# Seventeen variants of a 64-residue minibinder against a Pseudomonadota morphogenetic protein

The target is a morphogenetic protein from Pseudomonadota, and the sequence used may be one domain of it. The binder is a small helical protein of 64 residues. Everything below, structures and binding effects alike, was predicted by computation; nothing was measured.

Target sequence: MTKITERGMIFNGQMVRALLGGRKTQTRRSVKPQPELTERSGFSWNGALYGAGSDERETNRNFAHAKCPYGRPGDRIWVRETFGDCGERLVYRADTDDGAKCKVKRWTPSIHMPRWASRILLEITDVRIERLNSISDADCIAEGIIPVPKDRDDDHQFWRDYHLSSDGTFCVHSPRESIESLWKSVRGKSFEQEEDTAPGSWQANPWVWVIEFKRIEGAGHETD

Starting binder sequence: MIKVNEEALKKLSPEAVKIILKFVEEKRKKGEDISDESIEELYKILFKLFSAYGLKEFLKKIFQ

Modelled complex:
């Protein structure tokens, strides 16, 4: 009998909607503290060496499978999101922008969401470590970025900008620009007309955990 | 006197609004109006942070 672990992860409302809509199958989280890739011994992290594989991909997977704090393939993630109680049922903040009618007295922040309130359960299918800026267009889409609906005569697919506005007023040309805007919007660290270059910023191009997953059918809180 | 379209500003993130308003205040201190050259200058500042399509045209709307 294989022991499957479940861990909570926080997703903001935009990303919860992407999960519910089936667009989001990956998420990226900064590695903290940042590791160093050595020439011959794989990753060095917190004073330990995690060994080189037969190639770069295996080296990265060896480290991620050993140390990713969110789990390994086969493990589960229960989604933490902002929620409330309207007296009759749970109401999720991600749903209220779409016309939810129930009035919530108090919103409970995602960090305080208990497991029983979570409605989304994910099964991890892969974990790896990558540089943030090496994300491919396909992986940008898998992160759940929103395509802008095409005009009938439009040949180019535009993608939502997340940074200049929060409501989808603007768009960008490429999936990469869209995910970059999303990363920057979550950090909220652009100051004084200058780019954010602090650790963890897009410009810093940090190592990130990449977690691939599929949504598990059911209520997300069931383990029977 | 520099006039700013408040409805257009409401479409922008607080970070973007802060930058735009700071730019406007600097122009007011110098007694300058918002010209096409000023809009180009502001666009270049904002584009470093926000690479959204149609940003320059939107800035023109802000100062109509």
């Amino acid at each position: 009998m294989t022991k499957i672990t479940e861990r909570g992860m926080i997703f903001n409302g935009q990303m919860v909607r992407a999960l519910l809509g089936g667009r989001k199958t990956q998420t990226r989280r900064s590695v903290k503290p940042q590791p160093e890739l050595t020439e011959r011994s794989g990753f060095s992290w917190n004073g330990a060496l995690y060994g080189a594989g037969s190639d770069e991909r295996e080296t990265n997977r060896n480290f991620a499978h050993a140390k990713c704090p969110y789990g390994r393939p086969g493990d589960r993630i229960w989604v933490r999101e902002t929620f409330g109680d309207c007296g009759e049922r749970l109401v999720y903040r991600a749903d209220t922008d779409d016309g939810a009618k129930c009035k919530v007295k108090r919103w409970t922040p995602s960090i305080h969401m208990p497991r029983w309130a979570s409605r989304i359960l994910l099964e991890i299918t892969d974990v790896r470590i990558e540089r943030l800026n090496s994300i491919s267009d396909a992986d940008c889409i898998a992160e759940g970025i929103i395509p802008v609906p095409k005009d009938r005569d439009d040949d180019h697919q535009f993608w939502r900008d997340y940074h200049l506005s929060s409501d989808g007023t603007f768009c960008v040309h490429s999936p990469r620009e869209s995910i970059e805007s999303l990363w920057k919007s979550v950090r909220g660290k652009s100051f004084e007309q200058e780019e954010d270059t602090a650790p963890g910023s897009w410009q810093a191009n940090p190592w990130v955990w990449v977690i691939e997953f599929k949504r598990i059918e059911g209520a997300g809180h069931e383990t029977d | 006197m520099i006039k700013v379209n408040e409805e257009a500003l409401k479409k922008l993130s607080p970070e973007a609004v802060k930058i735009i308003l700071k730019f406007v205040e600097e122009k007011r201190k110098k007694g300058e109006d918002i010209s096409d050259e000023s809009i180009e200058e502001l666009y270049k500042i904002l584009f470093k942070l926000f690479s959204a399509y149609g940003l320059k045209e939107f800035l023109k709307k802000i100062f109509q």

The site on the target is mostly loop. One stretch runs from F158 to H173 and offers greasy and aromatic side chains (F158, L164, F170, V172) alongside D161 and H163. A second runs from F191 to D196 and is rich in acid: E192, E194, E195 and D196. Helix residues E177 and K184 lie at the edge.

In the starting model, the binder met the first stretch with L12, F50, A52, Y53, L55 and F58. Its S13 hydrogen-bonded to the backbone of H163 and paired backbone to backbone with L164. E15 hydrogen-bonded to H163, K22 formed a salt bridge with E192, and I45 and L49 lay against Q193. Each variant below was compared with the parent sequence, meaning the best design up to that point.

## P14I

This substitution sat at the start of the binder's second helix, and it was predicted to be strongly deleterious. P14 had no steady contact with the target, so no lost contact accounts for the result. The variant also gave no trustworthy placement on the target, which leaves nothing to inspect at I14. One possible reason is that proline restricts the backbone in a way isoleucine does not, so the change may have disturbed the start of the helix. The parent sequence kept P14.

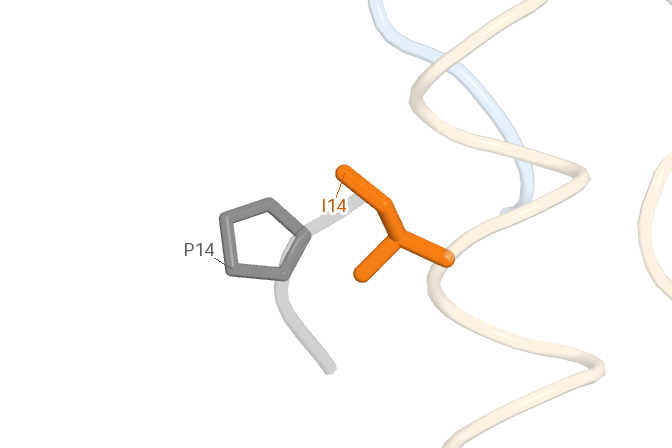
P14I, with the old side chain gray, the new one orange and the target blue; the variant is laid onto the earlier design's pose, and no target residue is close enough to be drawn. In every panel, a dashed line is a polar contact in that particular model; the text counts only contacts that most of the models share.

## I19S

I19 lies further along the second helix. I19S was expected to be a weaker binder than the parent sequence. The isoleucine had made only a glancing contact with the target's Q193, and the serine variant had no reliable modelled pose. With so little contact to lose, the interface does not explain the drop. Serine is smaller and more polar, so a loss of greasy packing within the binder itself is a plausible inference, though the contacts cannot confirm it. I19 stayed.

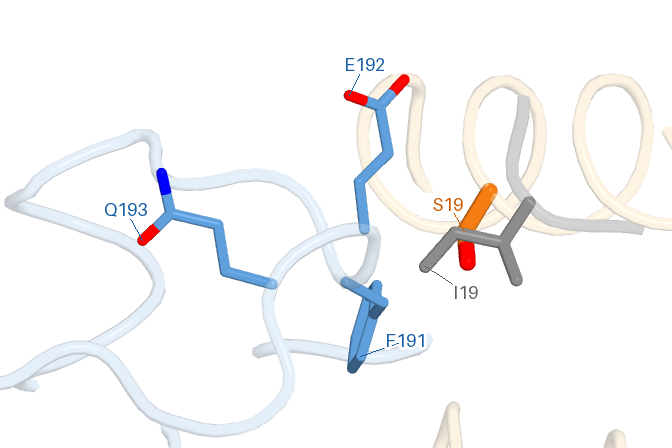
I19S, drawn with target residues F191, E192 and Q193.

## L49N

L49 sits at the end of the third helix, facing the acidic loop. Replacing it with asparagine was predicted to be neutral. The leucine had packed on Q193 and E195 of the target, while its backbone hydrogen-bonded to H163. That backbone bond survived in N49. The new side chain packed on K189 and hydrogen-bonded to the backbone of E194 and D196. Nearby, the binder's E15 gained packing on K189 and I45 lost its contact with Q193. A likely reading is that the polar contacts of asparagine roughly paid for the greasy surface given up. The parent sequence was unchanged, so L49 remained.

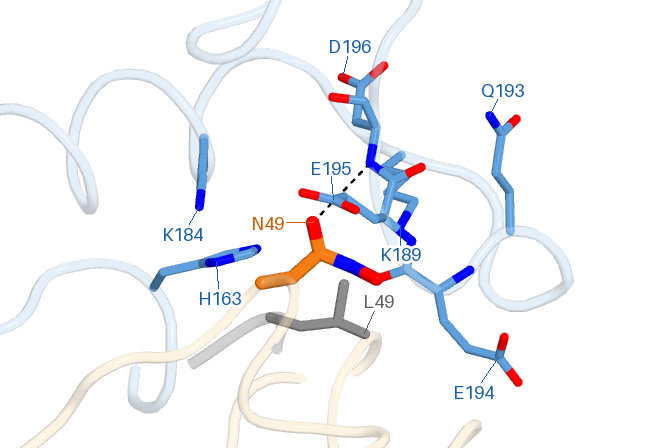
L49N, drawn with target residues H163, K184, K189, Q193, E194, E195 and D196.

## E15Q/F50L/S51T/Y53K

This variant changed E15 on the second helix and three residues of the loop between the third and fourth helices. By the model it was far less likely to bind. In the parent sequence, E15 hydrogen-bonded to H163, F50 packed on H163 and L164, and S51 only grazed V172. Y53 packed on F158, C171 and H173 and paired its backbone with C171. None of the replacements could be placed with confidence. Putting a charged lysine where an aromatic ring had met F158 is a reasonable suspect, but four changes came together and the blame cannot be divided. None was kept.

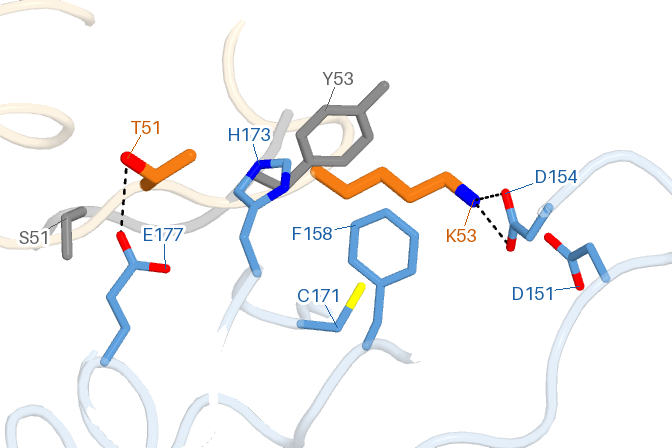
Y53K and S51T, drawn with target residues D151, D154, F158, C171, H173 and E177.

## E15Y/I45S/S51Y/L55W

These four substitutions were spread over the second helix, the third helix, the loop after it and the fourth helix. Together they were predicted to be strongly deleterious. The parent's E15 hydrogen-bonded to H163 and packed on S190, I45 packed on Q193, S51 made a marginal contact with V172, and L55 packed on L164. The model found no dependable arrangement for the new side chains. Two of them, Y51 and W55, were much larger than what they replaced, so crowding may have contributed, but no single change can be singled out. The parent sequence went forward as it was.

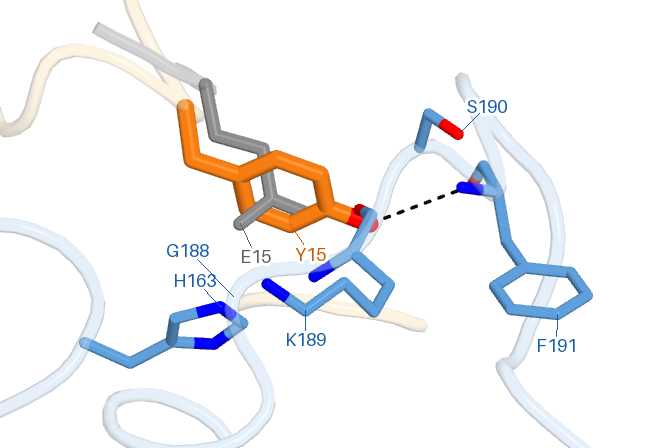
E15Y, drawn with target residues H163, G188, K189, S190 and F191.

## E15K/I45L/L49Y/F58Y

Here the changes fell on the second, third and fourth helices. The variant was expected to be a weaker binder. K15 lost the hydrogen bond that E15 had made to H163 and only brushed H163, F191, Q193 and E194. L45 no longer had a steady contact, where I45 had packed on Q193. Y49 kept the backbone bond to H163, packed on E194 and E195, and added a side-chain hydrogen bond to the backbone of E194. Y58 still packed on F170, as F58 had. Elsewhere, the salt bridge from the binder's K22 to E192 disappeared. Reversing the charge at position 15 may have cost more than Y49 gained, although the combination does not prove it. All four positions stayed as they were.

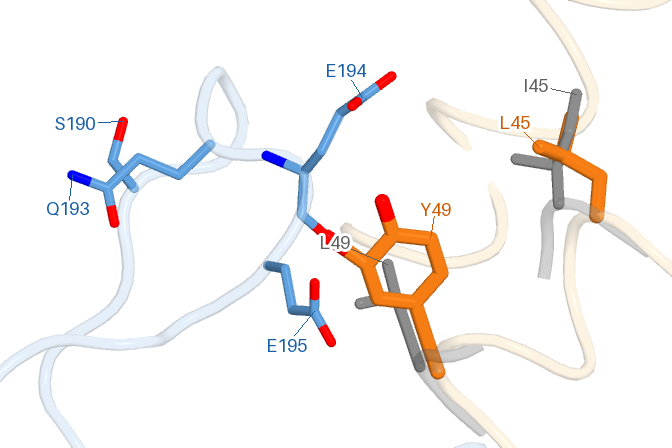
L49Y and I45L, drawn with target residues S190, Q193, E194 and E195.

## Y53V

Y53 sits in the loop before the fourth helix. On its own, Y53V was predicted to be beneficial. The tyrosine had packed on F158, C171 and H173, with its backbone paired to that of C171. Valine kept all of this and also packed on V172. A compact, greasy side chain probably suits this mostly nonpolar patch better than a large ring carrying a hydroxyl group. V53 was carried into the parent sequence.

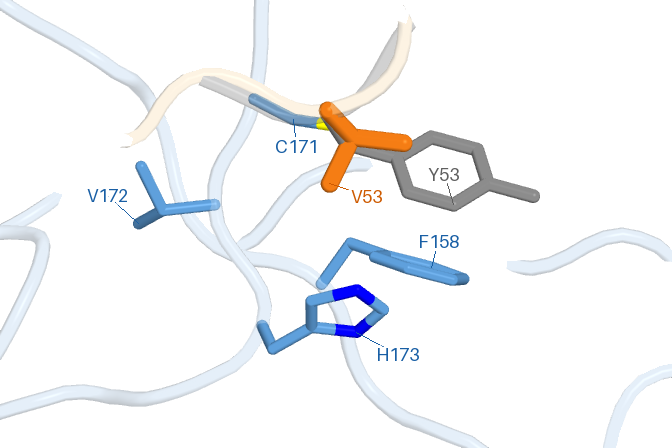
Y53V, drawn with target residues F158, C171, V172 and H173.

## L12T

L12 lies in the loop between the first two helices. L12T was predicted to be strongly deleterious. Both side chains packed on the target's L164 and F170, so the list of partners did not change at this position. Threonine is smaller and more polar than leucine, however, and probably covered those two greasy residues less well. The change was also felt elsewhere: L49 lost its packing on E195, and L55 lost its packing on L164. L12 was retained.

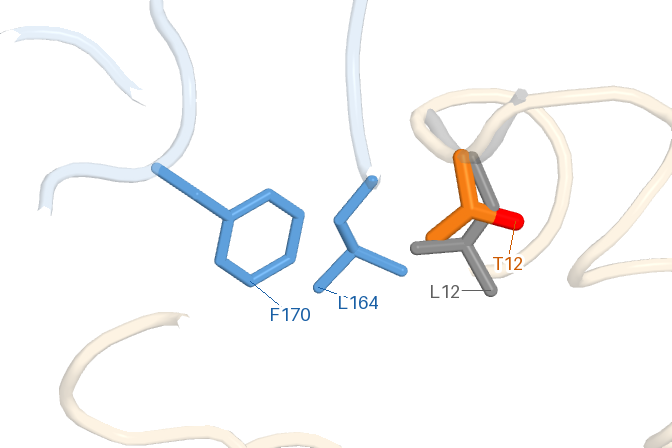
L12T, drawn with target residues L164 and F170.

## A52S

A52 belongs to the loop that also holds V53. A52S was expected to be a weaker binder, even though it gained a hydrogen bond. The alanine had packed on D161, L164 and F170. The serine still packed on L164 and F170 and now hydrogen-bonded to D161. The likely lesson is that an added hydrogen bond need not pay for placing a polar hydroxyl group against greasy neighbors. The parent sequence kept A52.

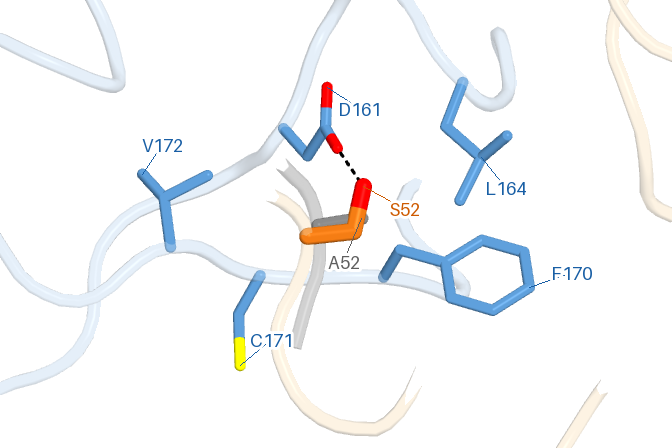
A52S, drawn with target residues D161, L164, F170, C171 and V172.

## K11I

K11 sits at the end of the first helix. Changing it to isoleucine was predicted to be beneficial. The lysine had skimmed L164, S165, D167, T169 and F170 without settling firmly on any of them. Isoleucine made fewer but firmer contacts, packing on T169 and F170. A greasy side chain probably matches F170 better than a flexible charged one. I11 joined V53 in the parent sequence.

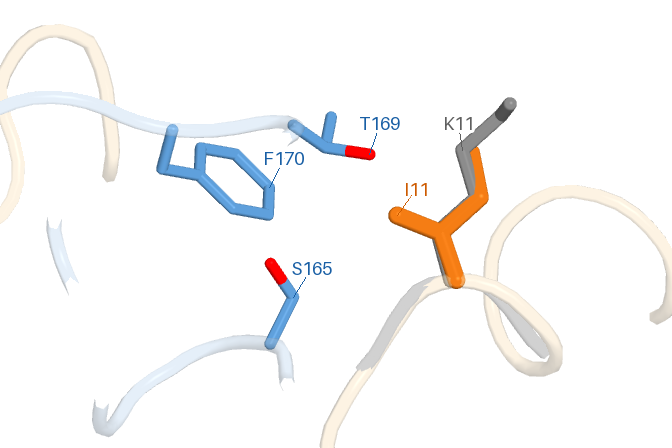
K11I, drawn with target residues S165, T169 and F170.

## P14I/L21E/L49N/F58Y

Three of these substitutions (P14I, L49N and F58Y) had appeared in earlier variants; L21E, on the second helix, was new. The combination was more likely to bind, by the model, than the parent sequence. I14 lightly touched F191, and position 21 had no steady contact before or after. N49 kept the backbone bond to H163 and added a side-chain hydrogen bond to the backbone of E194, in place of the leucine's packing on E195. Y58 held the same packing on F170. The binder's unchanged K48 gained a salt bridge with E194 and packing on E195.

That new pairing of opposite charges may have helped, but the gain belongs to the set. P14I alone had looked harmful and L49N alone neutral, both in the starting sequence, so the background may matter. All four were carried forward.

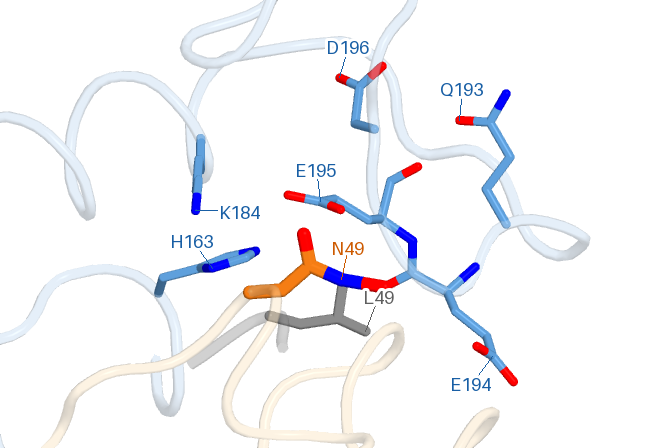
L49N, drawn with target residues H163, K184, Q193, E194, E195 and D196.

## I45V/A52S/V53A/Y58P

This variant touched the third helix, the loop after it and the fourth helix. It was predicted to be strongly deleterious. I45 no longer had a steady contact in the current parent sequence, but the other three did: A52 with D161, L164 and F170; V53 with F158, C171, V172 and H173; and Y58 with F170. No credible pose emerged for the variant. Proline tends to disrupt helices, which makes Y58P a natural suspect, yet V53A also removed greasy surface and A52S had looked harmful alone. The individual shares are unknown, and the parent sequence did not change.

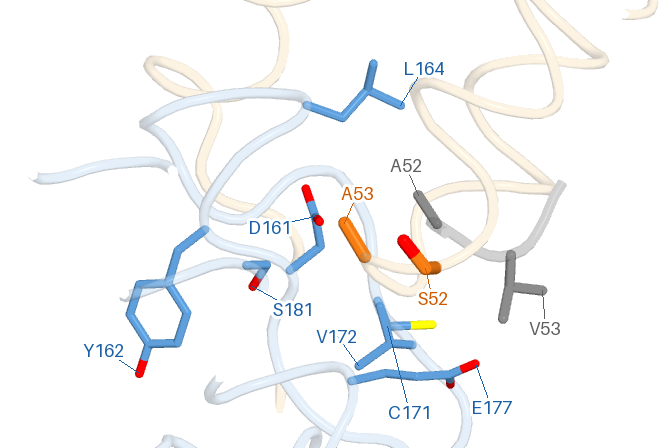
V53A and A52S, laid onto the earlier design's pose, with target residues D161, Y162, L164, C171, V172, E177 and S181.

## S35T

S35 lies in a loop away from the target. S35T was predicted to be neutral. Neither side chain had a steady contact, and serine and threonine are chemically alike, which fits the result. The salt bridge between the binder's K48 and E194 was missing from this model, without a visible cause at position 35. S35 remained.

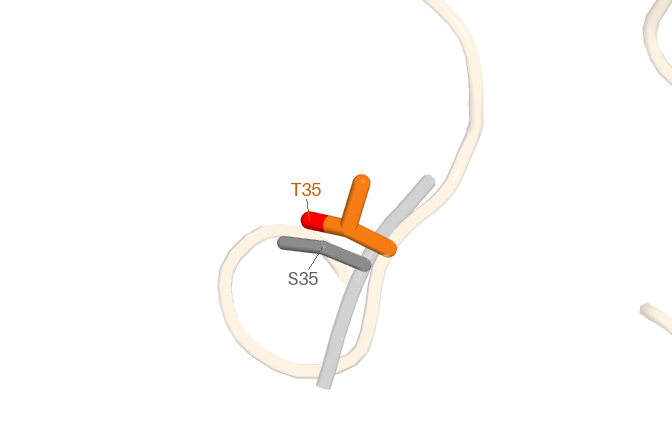
S35T, with no target residue close enough to be drawn.

## E15D

This conservative change on the second helix also came out as neutral by prediction. D15 kept the hydrogen bond to H163 and added packing on F191. Against that, K48 lost its salt bridge with E194, and N49 lost its side-chain bond to the backbone of E194. Both side chains carry a negative charge, and keeping it near H163 may be why the swap was tolerated. The parent sequence retained E15.

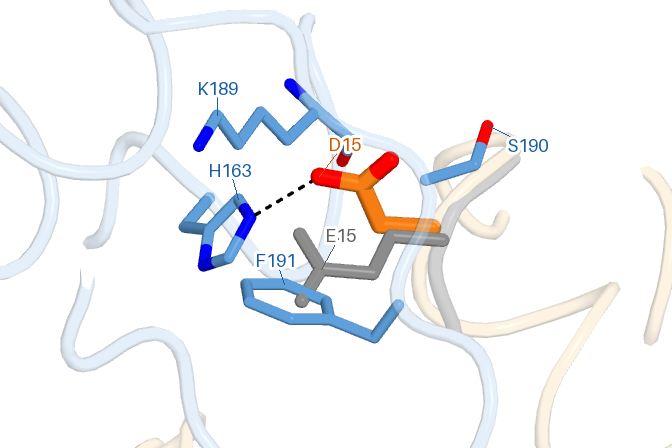
E15D, drawn with target residues H163, K189, S190 and F191.

## K48R

K48 is on the third helix, beside the acidic loop. Arginine there was expected to bind about as well as lysine. The salt bridge with E194 and the packing on E195 gave way to a side-chain hydrogen bond to the backbone of Q193. Since both residues are positively charged, either probably suits this acidic surroundings. K48 stayed.

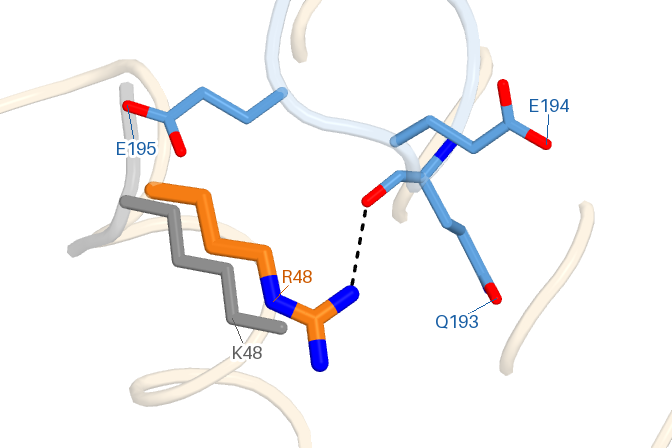
K48R, drawn with target residues Q193, E194 and E195.

## I14F/S51R/V53Y/Y58I

This set returned position 53 to tyrosine and changed three other sites. It was predicted to be deleterious. F14 packed on F191, which I14 had only touched, and I58 still packed on F170. R51 made no more than a slight contact with V172 and lost the one S51 had with E177. Y53 kept its backbone pairing with C171 and its packing on C171 and H173, but no longer packed on F158 or V172. Elsewhere, K48 gained a backbone hydrogen bond to K184 and I11 lost its packing on T169. The reduced greasy contact at position 53 fits the earlier gain from Y53V, though four changes were mixed here. None was adopted.

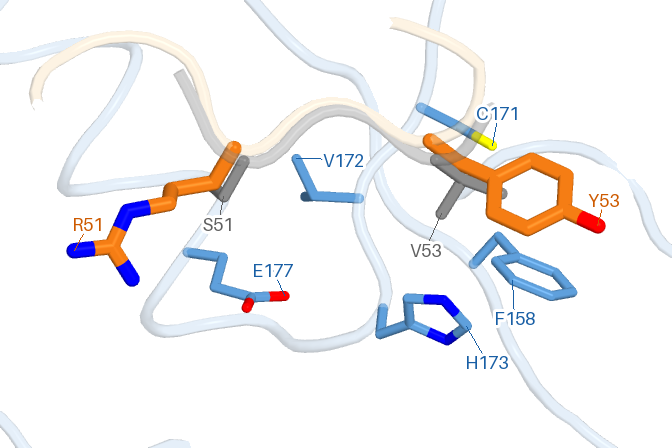
V53Y and S51R, drawn with target residues F158, C171, V172, H173 and E177.

## L12Q/K18H/N49D/L55F

The last variant changed the first loop and the second, third and fourth helices. By the model it was far less likely to bind. The parent's L12 packed on L164 and F170, K18 on F191, and L55 on L164, while N49 bonded to H163 and E194. The replacements had no convincing placement. L12Q put a polar group against greasy residues, and N49D added negative charge beside an acidic loop; either could have hurt, but the set does not separate them. The parent sequence stood.

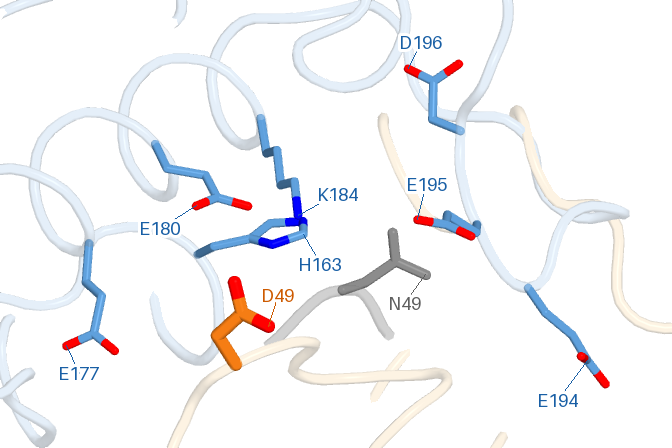
N49D, laid onto the earlier design's pose, with target residues H163, E177, E180, K184, E194, E195 and D196.

## The final design

The best design overall was therefore the one reached with P14I/L21E/L49N/F58Y, on top of Y53V and K11I. It was expected to be a much stronger binder than the starting sequence, and its modelled interface was confident.

Final binder sequence: MIKVNEEALKILSIEAVKIIEKFVEEKRKKGEDISDESIEELYKILFKNFSAVGLKEYLKKIFQ

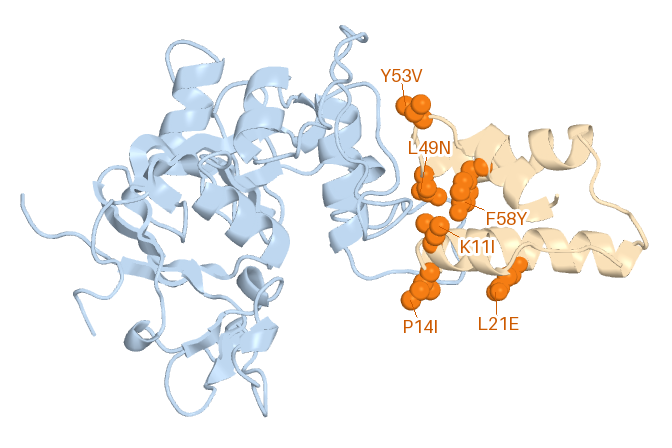
The whole final complex, with the target pale blue, the binder pale orange and the side chains that differ from the start shown as orange spheres.

## What this target wants from a binder

The predictions favor a greasy face against the target's F158 to H173 stretch. Leucine at position 12 looked important, since threonine alone was strongly harmful. Small, nonpolar alanine was preferred over serine at 52, valine over tyrosine at 53, and isoleucine over lysine at 11. F50 and L55 also carry contacts here, but they were changed only in groups, so their own weight is unknown. At 58, both phenylalanine and tyrosine packed on F170; proline appeared only in a failed combination.

Around H163 and the acidic loop, the predictions favor polar and charged partners. An acid at 15 can hydrogen-bond to H163, and glutamate and aspartate looked equivalent. A positive charge at 48 suits E194 and E195, as lysine or arginine. Asparagine at 49 was neutral alone and part of a successful set, while aspartate there was seen only in a failing one. S13 contributes hydrogen bonds to H163 and L164, but was never varied.

What to avoid, on these predictions, is polar substitution within the greasy patch, even when it brings a new hydrogen bond. Positions without target contact deserve care too: I19S looked harmful, and P14I looked harmful in one background yet belonged to a favorable set in another.